# Fitting a minibinder to a type I restriction enzyme R protein N-terminal domain

The target is a protein from a candidate division WOR-3 bacterium, annotated as containing a type I restriction enzyme R protein N-terminal domain. The site combines strand residues, including I70, M71, H98, S122 and K137, with a loop running from T22 to Y33.

Target sequence: MAERPYNELIIHDQLIISLKQTIYRYPNEKYPYLKTYTNHPEKEKGIITQNDEFCYPDLIVIDLRNEKVIMVAEVETITTLNEEEAKEWKIFSSLSQHFALFYPKGYEFRIRELCRNIKIDSFLEYSEVEGKFKLEKKRIIF

The starting design was a 66-residue helical minibinder, with helix 1 lying across the site and helix 2 alongside.

Starting sequence: MTDDELIRLAEYNYAIIIFIQERAERGGDEAALRRKGPEWVEELHRRGIDPDSDEEREILERSFAA

Co-folded model of the target and the binder:
């Protein structure tokens, strides 16, 4: 069962699908050796942690030539901006070359609190207007 | 391609998508802009433009004005 209220689950899964179709559209003609996997609404790809356990980041980009995890992205909603999720972000950051965190508009202060000791390569603030997502890249200073 | 060059792709993609959003809000044709997005990503990548730099913004602004 999802850890989010139903409306947040819809937003979460819709944004992940949108990201796969736009920002992280791989493979493509220029980068035929990259492959994007998503784990929502259905799990496509687990990656192995340092403890030999599988974890399932929302979105993963793998270089198929060497199976290296290049990019990981996590989408959070209001209910999931908490310390337990932050522990996962730290793990995901360590498993990729580039870790991006997508979070809802209005929560920059909360993100600053949660990420004080976590390496996040990019912060992307999202909002939804009339069925479309609007993104803003934020520089968060600690 | 080096790992560093591949990592920069994420940053270029963010810049392109956000730029397209901004132009579409001003009445631009979003579908047409998205079709050109891959060309802009390739250009930035080929030239080794620093992500989030003034040069990146200038290149995107010129490309749209054509």
């Amino acid at each position: 069962m999802a850890e989010r209220p139903y409306n947040e689950l819809i937003i979460h899964d819709q944004l992940i699908i949108s990201l796969k179709q736009t920002i992280y559209r791989y493979p493509n003609e220029k980068y035929p050796y990259l492959k994007t996997y998503t784990n929502h609404p259905e799990k496509e790809k687990g990656i192995i942690t340092q403890n030999d356990e599988f974890c399932y980041p929302d979105l993963i980009v793998i270089d198929l030539r060497n199976e290296k995890v290049i990019m990981v992205a996590e989408v959070e909603t209001i209910t999931t901006l908490n310390e337990e999720e932050a522990k996962e972000w730290k793990i995901f950051s360590s498993l990729s070359q580039h870790f991006a965190l997508f979070y809802p508009k209005g929560y920059e202060f909360r993100i600053r609190e949660l990420c004080r000791n976590i390496k996040i390569d990019s912060f992307l603030e999202y909002s939804e207007v009339e069925g479309k997502f609007k993104l803003e890249k934020k520089r968060i200073i600690f | 391609m080096t790992d560093d060059e591949l990592i920069r792709l994420a940053e270029y993609n963010y810049a392109i998508i956000i730029f397209i959003q901004e132009r579409a809000e001003r009445g631009g044709d979003e579908a047409a802009l998205r079709r050109k997005g891959p060309e802009w990503v390739e250009e930035l990548h080929r030239r080794g433009i620093d992500p989030d730099s003034d040069e990146e913004r200038e290149i995107l602004e010129r490309s749209f004005a054509a």

All structures here, and all gains, losses and ties in binding, were computed rather than measured. Each trial applied a pair of edits to the incumbent, meaning the best design so far.

## Helix 1 and the target's I70 and I23

Trial 1 made L6I/I17V, and the predicted consequence was strengthened binding. In helix 1, I6 kept the leucine's contact with target I70 and added target L34, while the smaller V17 held target I23 but let go of T22. Branched aliphatic side chains plausibly suited these greasy patches, though neither edit was tested alone. Both were carried forward.

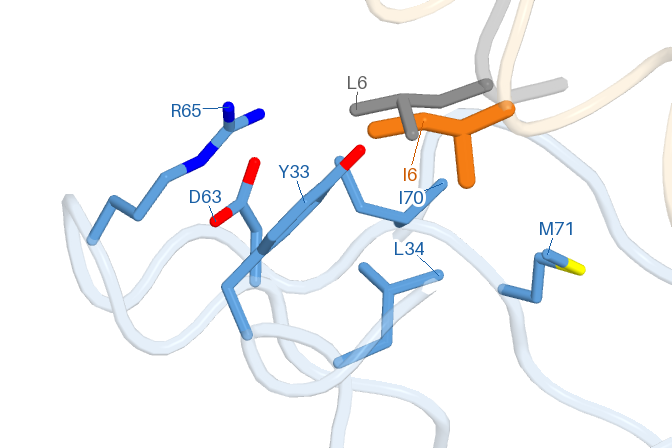
L6I near target L34, I70 and M71, with the old side chain gray, the new one orange and target residues blue. Here and below, any dashes link polar atoms that lie close in one sampled model; the discussion ignores those that don't recur across predictions.

In trial 2, introducing N13M/R34L was predicted to raise binding to the target by a large margin. In helix 1, M13 gave up the asparagine's hydrogen bond to the target I23 backbone but still packed against that residue. In helix 2, L34 settled against target T22, which the arginine had only grazed. Nonpolar cover for this loop may have been worth more than the hydrogen bond. This became the incumbent.

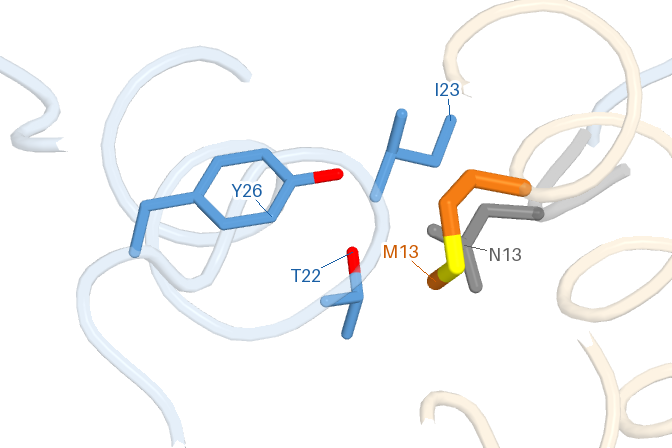
N13M beside target T22, I23 and Y26.

## The middle of the site and its flanks

With E11Q/P38E in place, trial 3 was predicted to underperform the incumbent badly. Binder E11, in helix 1, had hydrogen-bonded to target H98 and S122 and formed a salt bridge with K137. Binder P38, in helix 2, had rested on target N28 and K30. Glutamine cannot supply the charge for that bridge, but the variant had no reliable placement, so the cause remained uncertain.

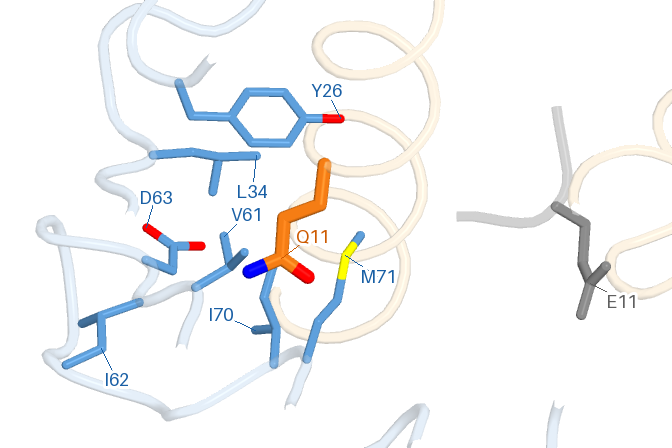
E11Q overlaid on the earlier pose, with target Y26, L34, I70 and M71 among the residues drawn.

For I18L/P38Q, in trial 4, the model expected binding to fall sharply. Binder I18 had packed along target L135, E136 and K137, whereas leucine only brushed L135. Binder Q38 traded the proline's packing for a hydrogen bond to target N28, and binder E11 and Y14 lost their hydrogen bonds to target H98. Side-chain shape seemed to matter, even between isomers, though either edit could have been responsible.

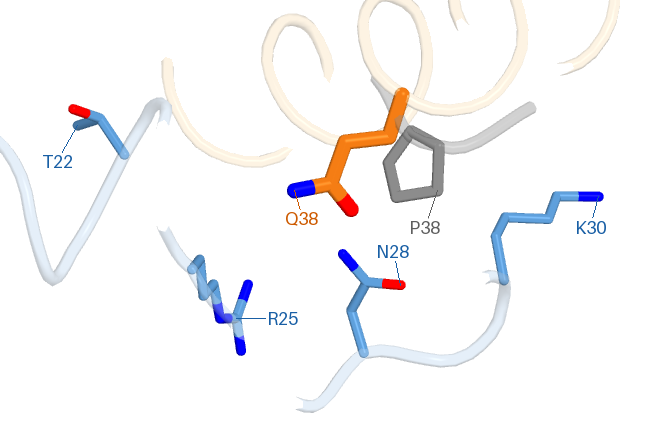
P38Q near target T22, R25, N28 and K30.

In trial 5, L9I/E30Y likely made the design a looser binder than the incumbent. Binder L9, in helix 1, had reached target Y26, Y31 and M71, but isoleucine reached only Y31. In helix 2, Y30 gave up the glutamate's salt bridge with target K132 for a glancing contact with T22. Both losses could have contributed.

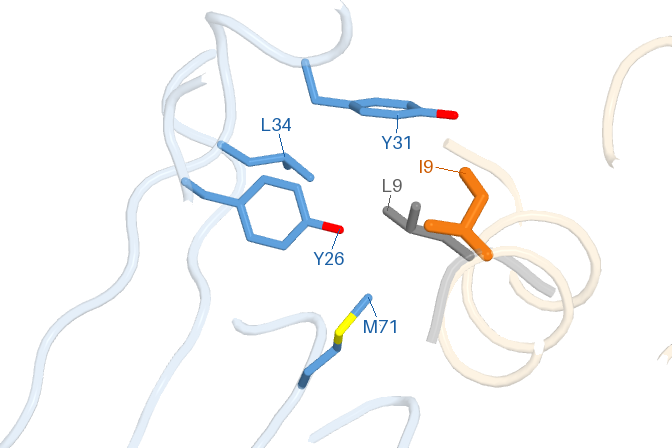
L9I among target Y26, Y31, L34 and M71.

The predicted consequence of L9I/E11Y, trial 6, was greatly weakened binding, and no dependable pose emerged. The drop exceeded that of the previous L9I variant, which cast suspicion on putting a bulky, neutral ring where binder E11 had paired with target K137. The accompanying edits differed, so this was only suggestive.

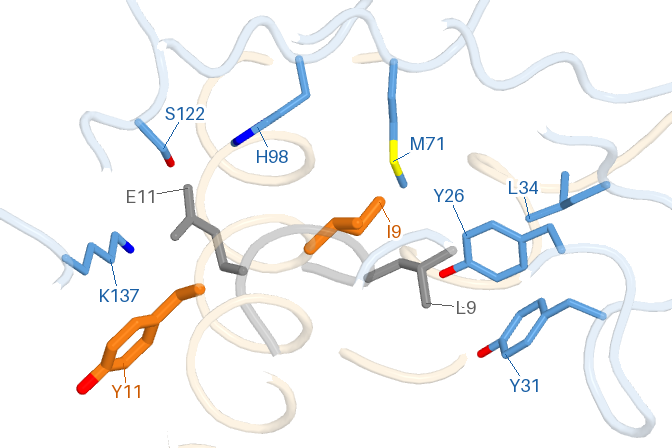
E11Y and L9I overlaid on the earlier pose, near target Y31, M71, H98 and K137.

Introducing Y14R/E42Q in trial 7 was expected to lower binding steeply. Binder Y14, in helix 1, had packed among target I23, Y24, H98, S122 and L124, hydrogen-bonding to Y24 and H98. Binder E42, in helix 2, had formed a salt bridge with target K30. The variant could not be placed reliably, but added positive charge near target K137 and the loss of an acid beside K30 were both plausible liabilities.

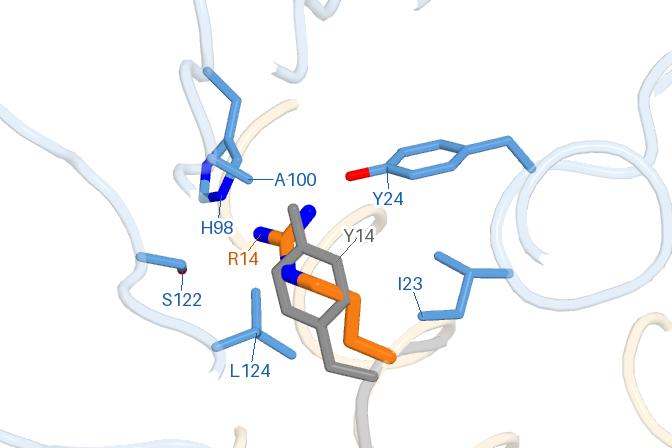
Y14R overlaid on the earlier pose, near target I23, Y24, H98 and L124.

With Y14G/V41Y in place, trial 8 fell far below the incumbent in predicted binding, again without a trustworthy pose. Glycine removed the whole side chain at binder position 14, and it also tends to destabilize helices. In helix 2, tyrosine may have crowded target Y31, against which the valine had packed.

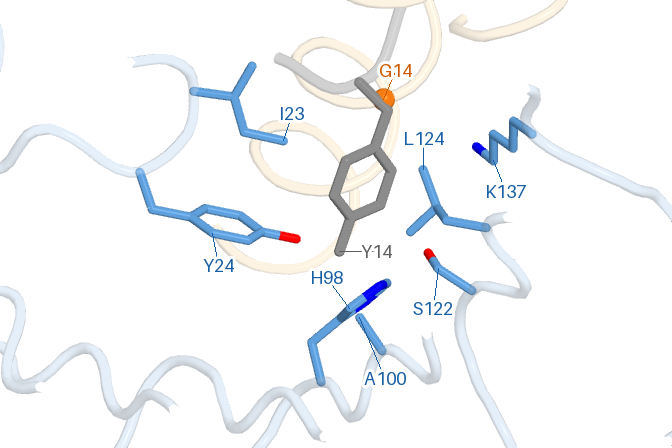
Y14G with target I23, Y24, H98, S122 and L124.

For trial 9, L9D/Q21M, the model expected a large fall in binding. Binder D9 found a salt bridge with target K30 and a hydrogen bond to Y31, but lost the leucine's packing on Y26 and M71. In helix 1, M21 lay against target F133 and L135, unable to make the glutamine's hydrogen bonds to their backbone. The pose also shifted. The new polar contacts apparently did not repay what was lost.

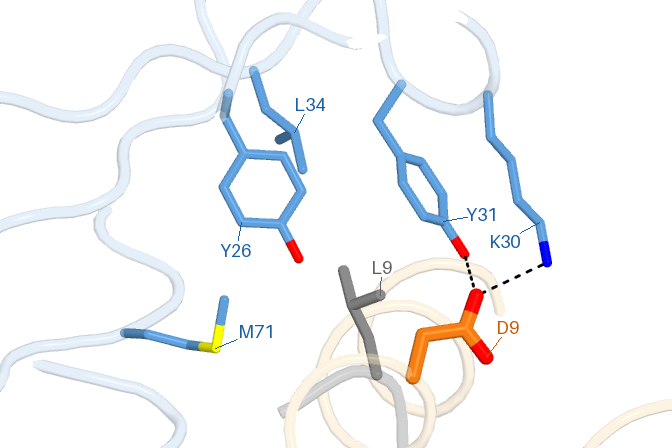
L9D near target Y26, K30, Y31 and M71.

I6V/E30K, in trial 10, likely gave a looser binder than the incumbent. Binder V6 kept the isoleucine's contacts with target I70, M71 and Q97. The new lysine at binder position 30 had no lasting partner, where glutamate had paired with target K132. Charge reversal was the easier explanation, although binder D3 also lost its salt bridge with target K68.

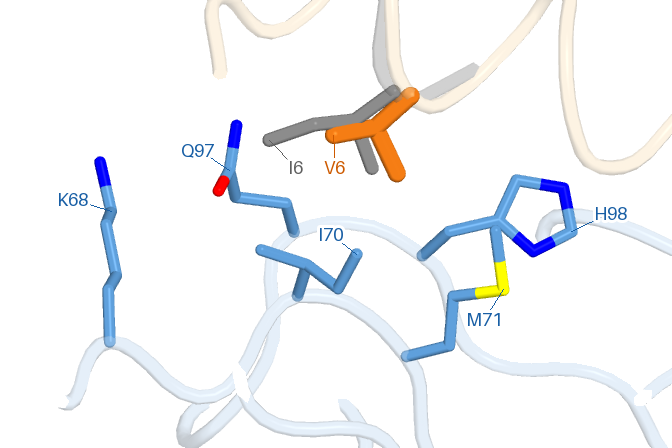
I6V beside target I70, M71 and Q97.

Trial 11 made E11V/P38T, with much weaker binding as the predicted consequence. No convincing pose was found. Valine could offer none of binder E11's polar bonds to target H98, S122 and K137, and threonine may have fitted target N28 and K30 less well than proline.

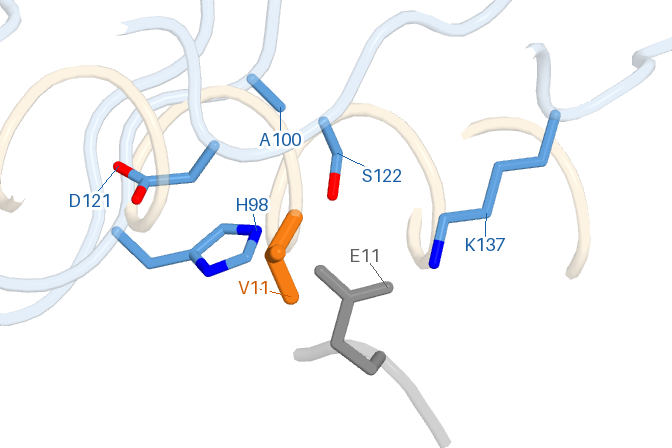
E11V overlaid on the earlier pose, near target H98, S122 and K137.

Introducing D3H/E11K in trial 12 was predicted to lower binding drastically, and left the placement unresolved. Binder D3, near the start of helix 1, had paired with target K68, as binder E11 had with target K137. Both acids were now gone, and the new lysine would presumably have repelled K137.

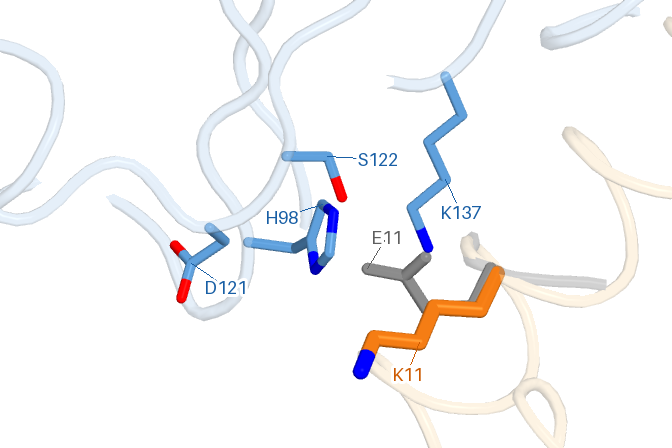
E11K overlaid on the earlier pose, near target H98, D121, S122 and K137.

## The patch around target S122 and L124

With Y14E/V41A in place, trial 13 was predicted to outperform the incumbent. Binder E14 lost the tyrosine's contacts with target Y24 and H98 but kept packing on I23 and L124. It also formed a salt bridge with target K137 and took over the S122 hydrogen bond from binder E11. Binder A41 only skimmed target Y31, while binder R35 and E39 gained contacts with target R25 and K30, respectively. Glutamate seemed to suit this partly greasy, partly charged patch, though the alanine may have helped. Both edits were kept.

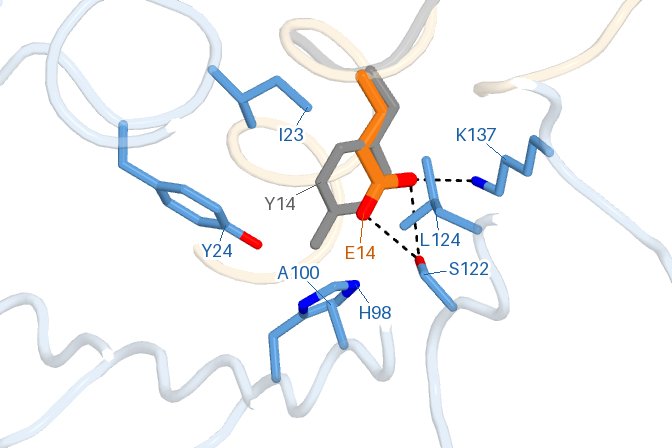
Y14E among target I23, S122, L124 and K137.

For E14F/P38M, trial 14, the model expected binding to fall a long way. Binder F14 packed broadly, including on target Y24 and H98, but could form neither the S122 hydrogen bond nor the K137 salt bridge. Binder M38 left target N28 and K30 and scarcely reached T22 and I23. Broader packing at position 14 did not rescue the pair.

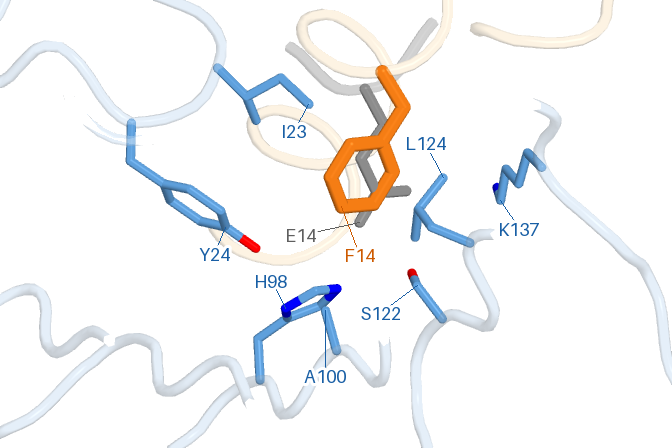
E14F among target I23, Y24, H98, L124 and K137.

In trial 15, E14D/E39V likely made a far looser binder than the incumbent, with no credible pose. Aspartate kept the charge but is one carbon shorter, perhaps too short to cover target I23 and L124 while reaching S122 and K137. Valine also replaced the helix 2 glutamate that had lain against target K30.

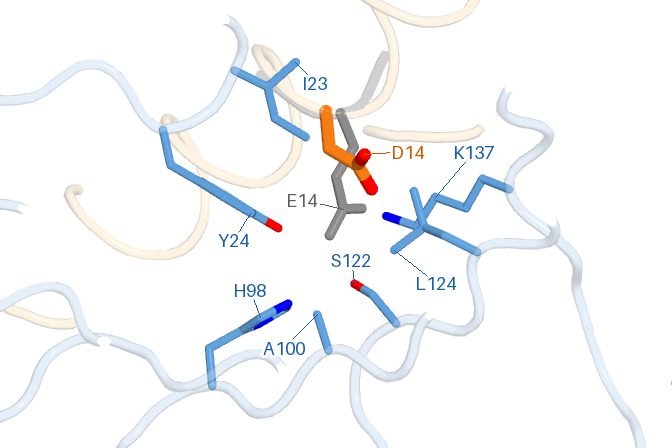
E14D overlaid on the earlier pose, near target I23, S122, L124 and K137.

## The rim of the interface

The predicted consequence of I6V/E25W, trial 16, was roughly preserved binding, so the incumbent stayed. Binder V6 again held target I70, M71 and Q97. At binder position 25 in helix 1, tryptophan dropped the salt bridge with target K134 and found no steady replacement. Unless the edits offset each other, that bridge was dispensable and valine was tolerated, which pointed further toward E30K in trial 10.

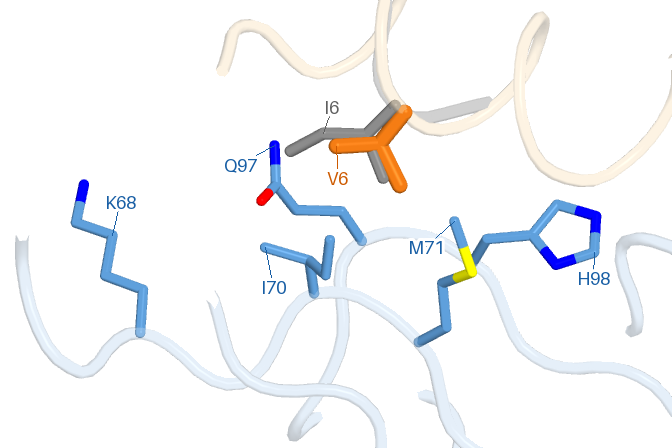
I6V with target K68, I70, M71 and Q97.

Introducing E14D/D52E in trial 17 was expected to lower binding severely. Binder E14 and the loop residue D52 had both formed salt bridges with target K137. Shortening one acid and lengthening the other conserved charge but gave no reliable pose. With E14D now in two poor variants, reach appeared to matter as well as charge.

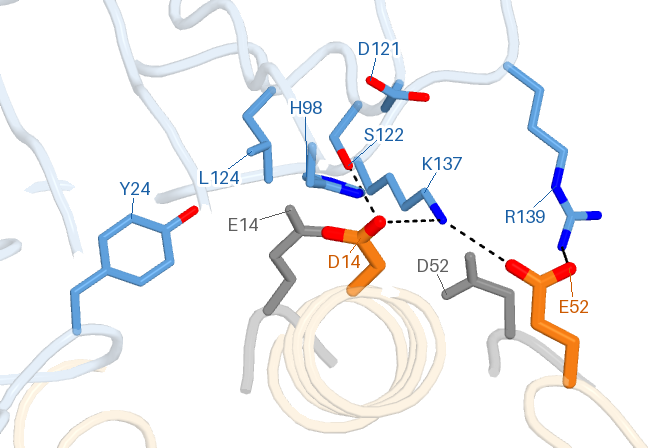
E14D and D52E overlaid on the earlier pose, near target S122, L124, K137 and R139.

With H45M/F64Y in place, trial 18 was predicted to outperform the incumbent, and both edits were kept. In helix 2, M45 lightly touched target Y31, where the histidine no longer had a stable contact. Position 64, in helix 3, made no steady target contact as either residue. The contacts did not explain this gain.

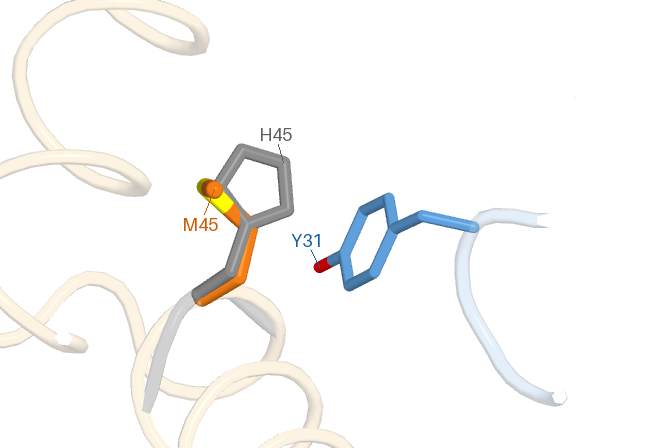
H45M beside target Y31.

## What this target wants

The best design came from trial 18, carried L6I/N13M/Y14E/I17V/R34L/V41A/H45M/F64Y, and was predicted to bind far better than the start.

Final sequence: MTDDEIIRLAEYMEAIVIFIQERAERGGDEAALLRKGPEWAEELMRRGIDPDSDEEREILERSYAA

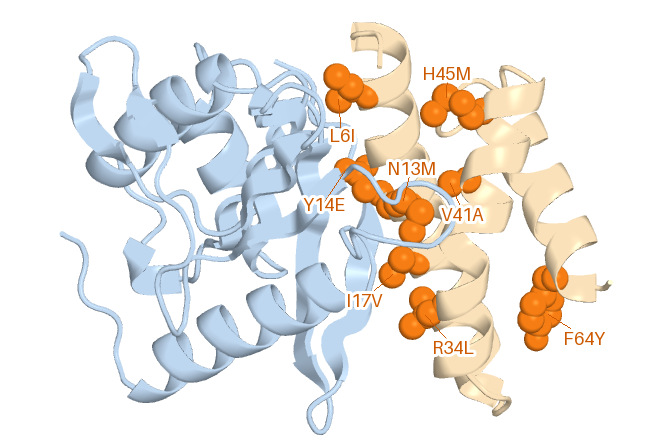
The final complex, with the target pale blue, the binder pale orange and side chains that differ from the start as orange spheres.

Since edits came in pairs, single-position preferences are inferences. The predictions favored a helix 1 that presents glutamates at binder positions 11 and 14 to target H98, S122 and K137, supported by binder D52. Around these they favored nonpolar packing: binder I6 or V6 on target I70 and M71, binder L9 on target Y26, Y31 and M71, and binder I18 along target L135 to K137. Binder M13, V17 and L34 covered target T22 and I23.

At the edges, they favored binder P38 against target N28 and K30, and an acid at binder position 30 for target K132. Binder D3 and E42 also paired with target lysines, while binder E25 looked optional.

The predictions argued against replacing binder E11, L9 or P38, shortening E14, or placing positive charge opposite the target's lysines. Even conservative swaps, such as isoleucine to leucine or glutamate to aspartate, appeared in variants with much weaker predicted binding.